Replacing side chains in a minibinder against a Kocuria transposase domain

The target was the transposase IS204/IS1001/IS1096/IS1165 zinc-finger domain-containing protein from Kocuria.

Target sequence: MSHAICAPACALFDLPDVHVLAVERGPGSFTLVVETVPSLVGCPGCGVLATGHGRRKVLLHDLPCAGVPVRVVWRKRVHRCQEDTCEVTTFSQIHQLAAPRGKLTTRAISWAVTQLRSHDIAVSALADMLAGRLEHRLARRRPGH

Starting minibinder sequence: NNFDLFEGLSDEEWIEVYEILKEQAEENGISVEDMQLAFIMYVLEQQGIDYDYTLEELKEMARKSVEYGEELAKQQ

Here is the predicted structure of the unmutated complex.
Amino acid sequence: MSHAICAPACALFDLPDVHVLAVERGPGSFTLVVETVPSLVGCPGCGVLATGHGRRKVLLHDLPCAGVPVRVVWRKRVHRCQEDTCEVTTFSQIHQLAAPRGKLTTRAISWAVTQLRSHDIAVSALADMLAGRLEHRLARRRPGH
Amino acid sequence: NNFDLFEGLSDEEWIEVYEILKEQAEENGISVEDMQLAFIMYVLEQQGIDYDYTLEELKEMARKSVEYGEELAKQQ
């Protein structure tokens, strides 16, 4: 599948320090398998340069591409502290792709906040619908006919 | 399980989001928590996130998010 399917997917290909390893088209979503380029990394516990220690898969949701959901499988690098006295043994790579515990890419979060700031979306209309759903749920407890 | 869909926002951004949601909640005559819930559901829908959360889990996520943003705003 081509990296030129839509602008969000193409932008991920163009990000510095992000390597797209695979693009998989499923029945209703795109999945991008990525790695980020390593950098010199000091141990967060002692500051001594750490060594590589494999990868861990992290699932993220990114911006949709022409209405199609985009998932990102980040093969996140793990590092090892080599200092015998340090309480840290391993730790994961940090990169602007997503926050350490994040479920969305940083840009997907930024997009969401921008929607909220601009008031261009019908968030207030969604709030009205949610309020109506709560009322409908209560009304459905009434005896049926 | 302590899920936060917006993990990665700065403290300043959390305060801003809270203030906007508070204003919109007033405009819609609903709680800030319900407005936060609506925003979470909007993001999940627009980004096509296939989730297996109950309504109660989403409500708890919204409550915790509002509580965090409100606490940060009080420290300003």

All structures and changes in binding described here were computed, and none was checked by experiment.

The binder replacement A38→L, in the second helix, ranked about level with the starting design. Alanine had rested against target L126 and A127, while the longer leucine reached A127 and L130. This apparently traded one nonpolar contact for another, and the starting sequence remained the working design.

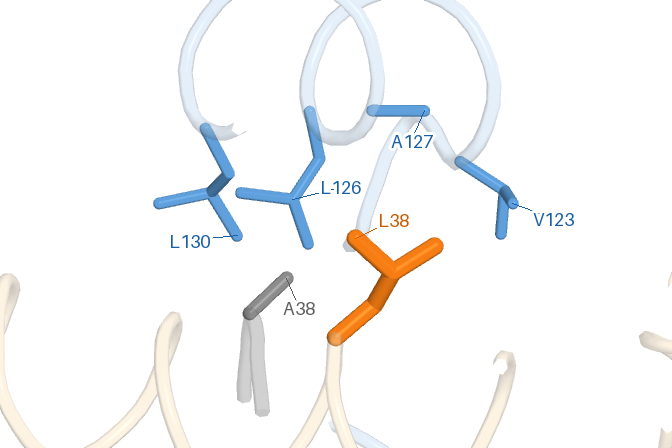
A38→L with target V123, L126, A127 and L130, showing the old side chain in gray, the new one in orange and target residues in blue. Each close-up shows one of several predicted models, with close polar atoms joined by dashes; the text counts only contacts that most of the models share.

L5→I, in the binder's N-terminal loop, underperformed in silico. Leucine had packed against target L104, but isoleucine only grazed L104 and I109, and the binder shifted. Isoleucine is equally hydrophobic but branches nearer the backbone, so shape probably mattered here.

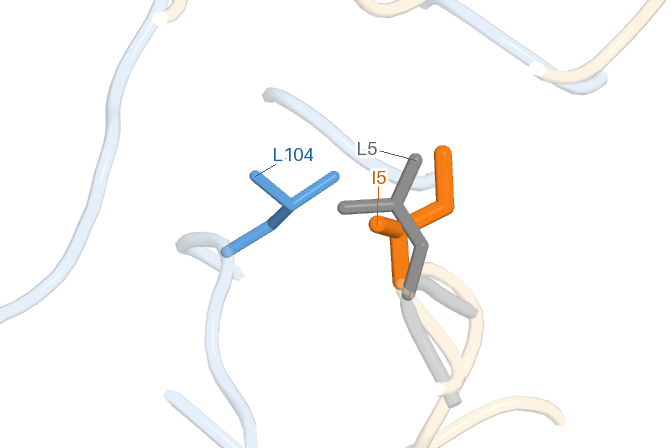
L5→I with target L104.

With E13→R in the binder's first helix, the modelled interaction got weaker. Glutamate had made no steady contact, and arginine merely brushed target S110 and V113, while binder V17 lost its packing on target L116. Reversing the charge may also have been unfavorable near target R117.

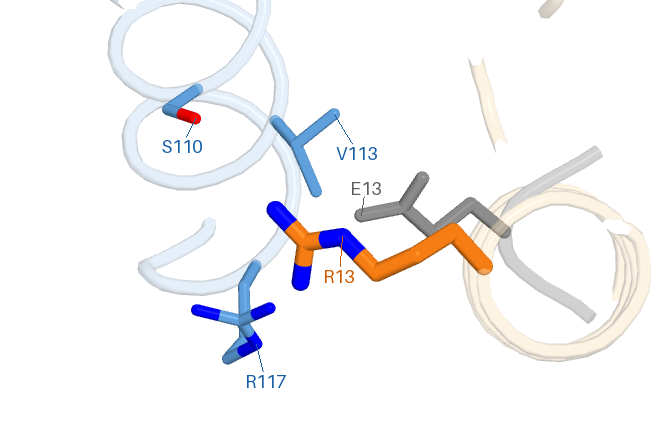
E13→R with target S110, V113 and R117.

N28→R, at the end of the same helix, was expected to enhance affinity. Asparagine had only skimmed target S124, A127 and D128, whereas arginine lay against S124 and hydrogen-bonded to it. Its longer reach plausibly explained the gain, which came even though binder V17 lost contact with target L116. This mutant became the working design.

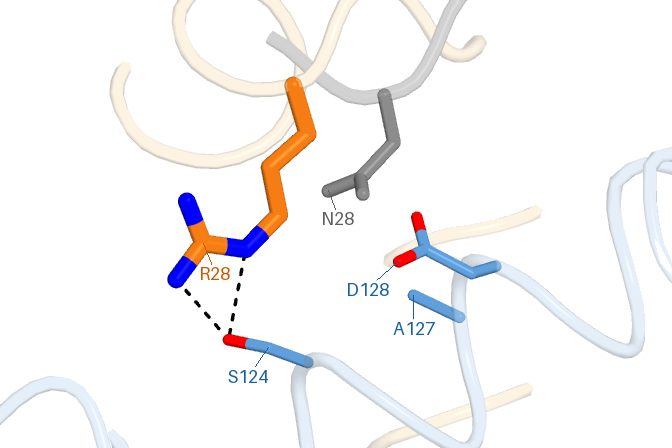
N28→R with target S124, A127 and D128.

The binder loop replacements F6→I/G29→Y scored below the working design. Phenylalanine had lightly touched target I109 and A112, and isoleucine was just as loosely placed by L104 and I109. Position 29 had no steady partner as either glycine or tyrosine. Binder E7 lost contact with target G102, but the cost could not be assigned to either replacement.

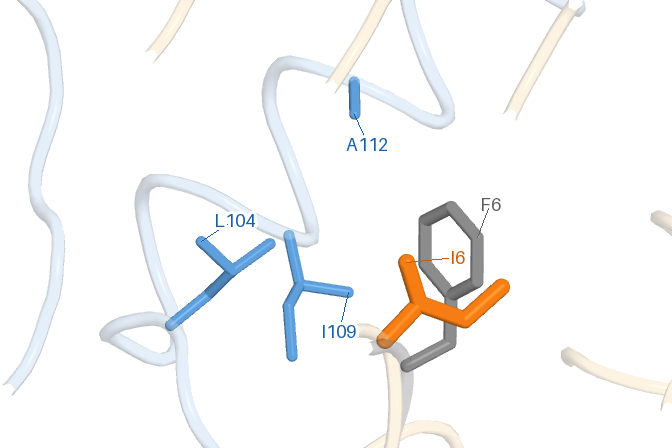
F6→I with target L104, I109 and A112.

E27→Y/F39→A ranked far worse, and no reliable bound arrangement emerged. Binder E27 had only grazed target H119, but F39, in the second helix, had packed against target A112 and L116. Removing that ring could have left a hydrophobic cavity, although the tyrosine might also have been responsible.

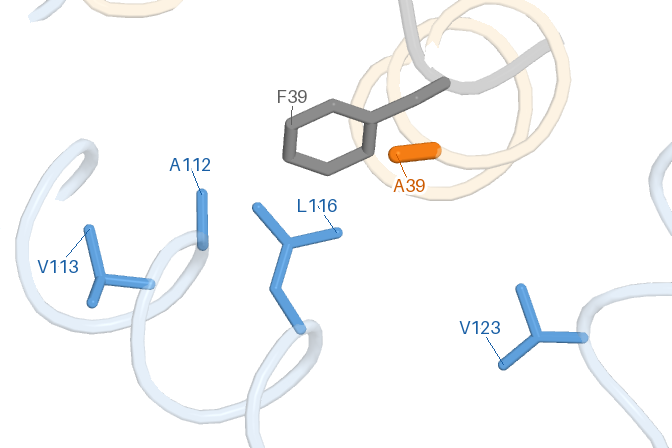
F39→A with target A112, V113, L116 and V123.

E7→D, in the binder's N-terminal loop, was predicted to reduce affinity. Glutamate had lain against target R101 and G102 and formed a salt bridge with R101. Aspartate kept the charge but made only glancing contacts, suggesting that a side chain one carbon shorter could not hold the bridge.

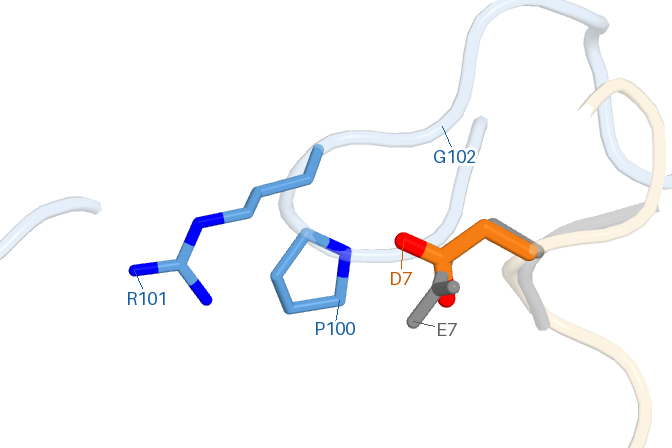
E7→D with target P100, R101 and G102.

Y42→Q, in the binder's second helix, left the ranking essentially unchanged. Tyrosine had spread across target W111, Q115, A122, V123 and L126. Glutamine instead packed on I121 and hydrogen-bonded to the A122 backbone. The binder shifted, and new contacts such as binder M35 with target I121 may have offset the missing ring. The working design kept its tyrosine.

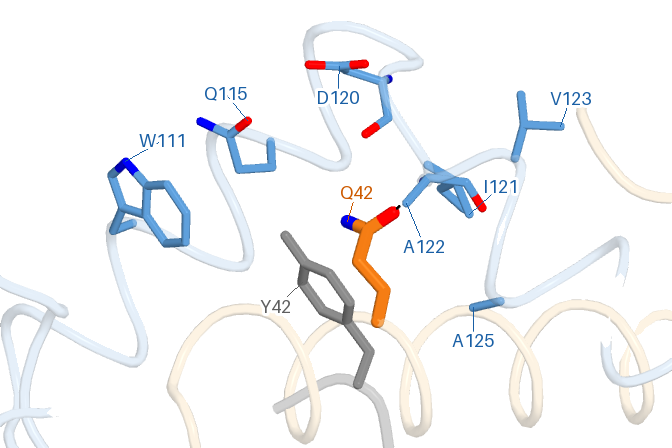
Y42→Q with target W111, Q115 and residues from D120 to A125.

The mutant F39→M/E45→D underperformed by a wide margin and yielded no dependable model of the complex. Both positions lay in the binder's second helix, where F39 had covered target A112 and L116 and E45 had scarcely met target L126. Flexible methionine may have been a poor substitute for a rigid ring, but aspartate also favors helices less than glutamate does.

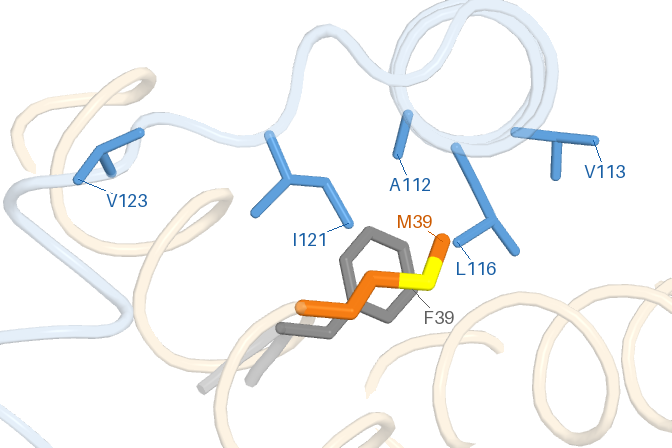
F39→M with target A112, V113, L116, I121 and V123.

For E7→W/A38→H, the modelled interaction became weaker. Binder W7 found no steady partner, so the salt bridge to target R101 disappeared. Binder H38 packed on target V123 and L126 and hydrogen-bonded to the V123 backbone, giving up alanine's contact with A127 as the binder moved. The lost bridge was a plausible cause, consistent with the aspartate mutant.

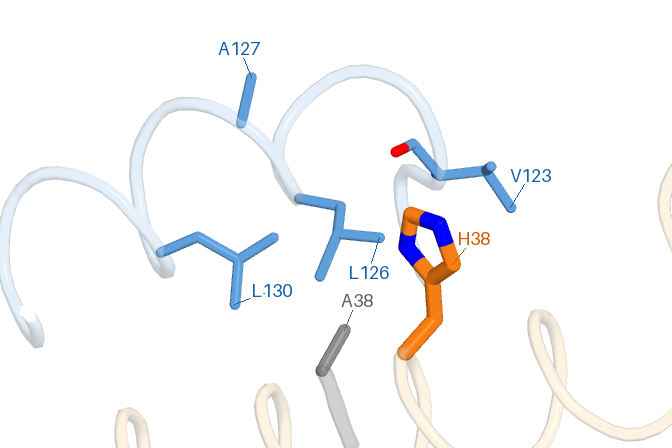
A38→H with target V123, L126, A127 and L130.

E27→Y/I49→T scored far below the working design, with no trustworthy placement on the target. Binder I49, in the loop after the second helix, had packed against target H61, and threonine offered less nonpolar surface. However, E27→Y had also been present in an earlier mutant with this outcome, so its slight contact with target H119 did not make it a safe replacement.

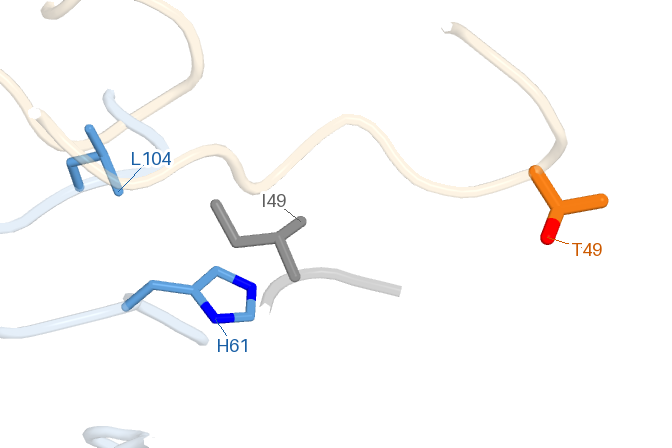
I49→T, overlaid on the working design, with target H61 and L104.

L5→E/L37→F was expected to reduce affinity. Binder L5 had packed on target L104, and L37, in the second helix, on target L130. Neither new side chain kept a steady contact. A charge probably suited the first hydrophobic site poorly and a bulky ring may not have fitted the second, but their effects were not separated.

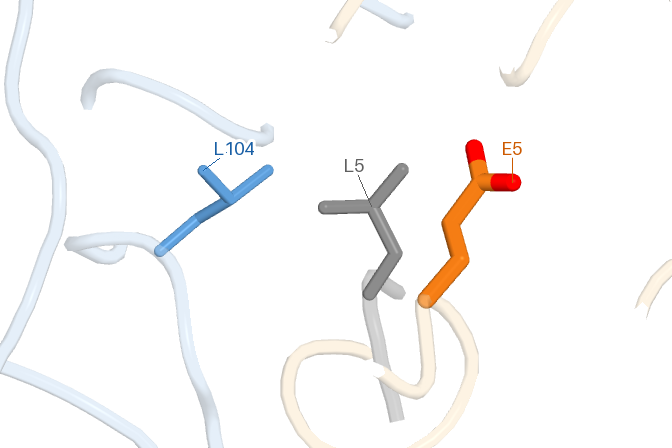
L5→E with target L104.

L37→S/A38→P ranked much worse, and the complex could not be modelled with confidence. These adjacent binder residues had met target L130, L126 and A127. Serine removed nonpolar bulk, while proline, lacking a backbone amide hydrogen, may have distorted the second helix.

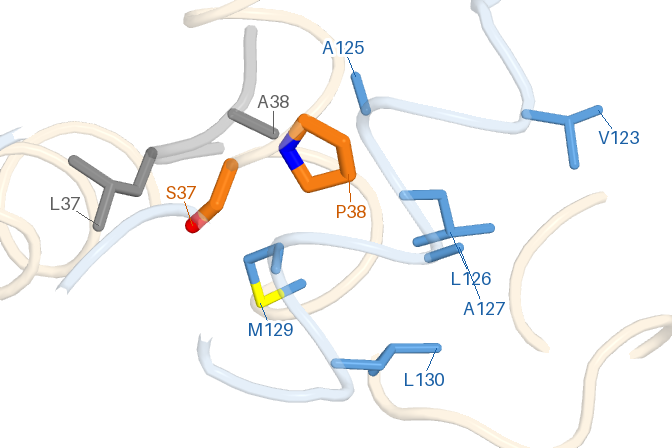
L37→S/A38→P with target V123, A125, L126, A127, M129 and L130.

Q24→H/R28→D, in the binder's first helix, scored on a par with the working design. Histidine preserved glutamine's hydrogen bond to the target L116 backbone and its packing on H119, and added a hydrogen bond to H119. Aspartate lost arginine's hold on target S124. The gain and loss may have cancelled, and neither replacement was retained.

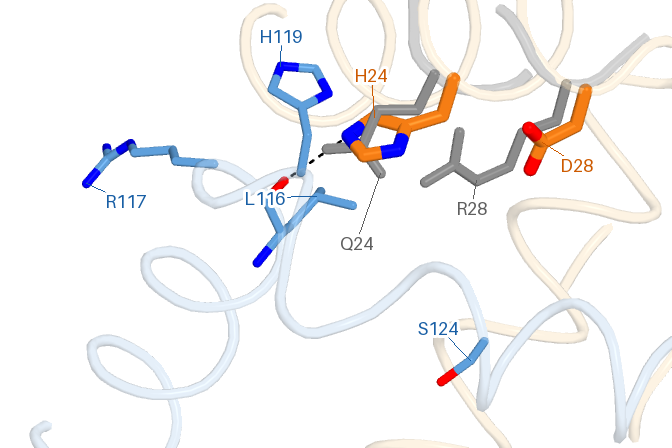
Q24→H/R28→D with target L116, R117, H119 and S124.

A38→L/Q47→M, in the binder's second helix, outperformed the working design in silico. Glutamine had packed on target W111, whereas methionine also reached L63 and A108, a nonpolar group suited to its side chain. Leucine only brushed target A127 and L130. Elsewhere, binder Y51 gained a hydrogen bond to target R137, and binder R28 lost its packing on target S124. Since A38→L alone had been neutral in the starting design, methionine was the likelier contributor. Both replacements entered the working design.

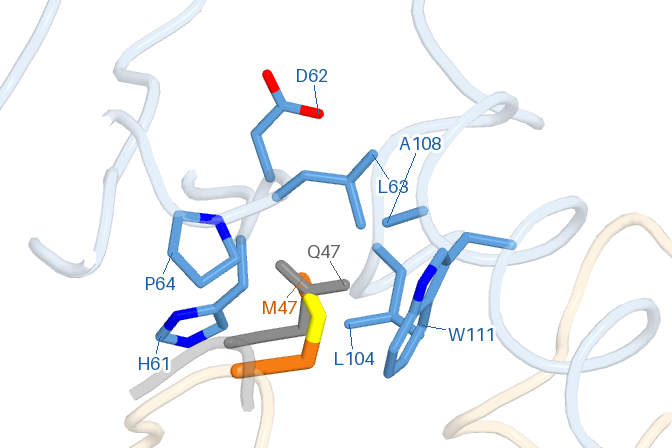
Q47→M with target H61 to P64, L104, A108 and W111.

E7→L/Q46→D ranked worse. Binder L7 still lay against target R101 and G102 but could not form a salt bridge, while binder D46 touched target W111 as glutamine had. Every mutant lacking E7 had now underperformed, which pointed toward the bridge, though placing a charge against W111 may also have been costly.

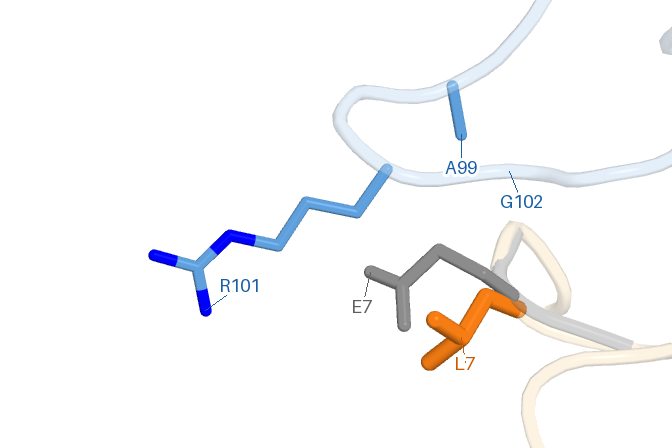
E7→L with target A99, R101 and G102.

With M47→L, the modelled interaction grew stronger. Binder L47 kept methionine's contacts with target L63 and W111 and exchanged A108 for L104, while binder V43 gained packing on W111. The branched, less flexible leucine probably fitted this hydrophobic site more closely, and the mutant became the working design.

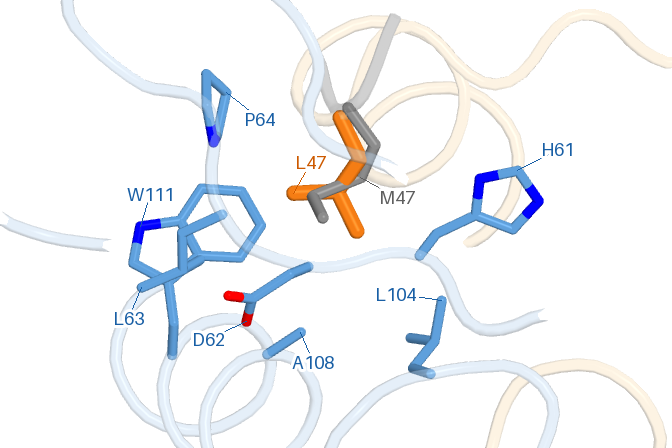
M47→L with target H61 to P64, L104, A108 and W111.

The best design overall carried N28→R/A38→L/Q47→L. It ranked far better than the starting design, and its interface was predicted with confidence.

Final minibinder sequence: NNFDLFEGLSDEEWIEVYEILKEQAEERGISVEDMQLLFIMYVLEQLGIDYDYTLEELKEMARKSVEYGEELAKQQ

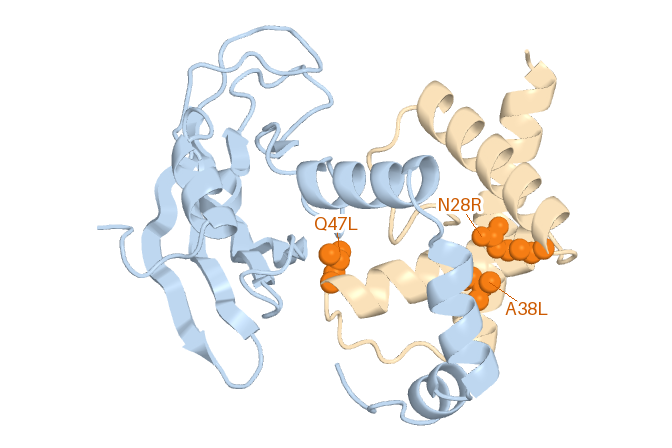
The whole final complex, with the target in pale blue, the binder in pale orange and side chains that differ from the start as orange spheres.

Taken together, the predictions favored hydrophobic side chains of the right shape, flanked by well-placed polar contacts. Leucine was preferred at binder position 47, among target L63, L104 and W111, and at position 5, against target L104. Binder V17, I20, L21 and F39 covered the target helix around L116, while Y42, V43 and Q46 met target W111 and I49 met target H61. Position 42 also tolerated glutamine.

Among polar residues, the predictions favored glutamate at binder position 7, long enough to pair with target R101. The final model also contained salt bridges from binder E16 and E45 to target R117 and R137, and a hydrogen bond from binder Q24 to the target L116 backbone. Arginine helped at binder position 28, although neither it nor L38 held a steady contact in that model.

The predictions argued against shortening or neutralizing binder E7, replacing L5 or putting arginine at position 13. The largest computed losses came with E27→Y, replacement of F39, or proline in the second helix, but each occurred in a double mutant and remained a suspected cause.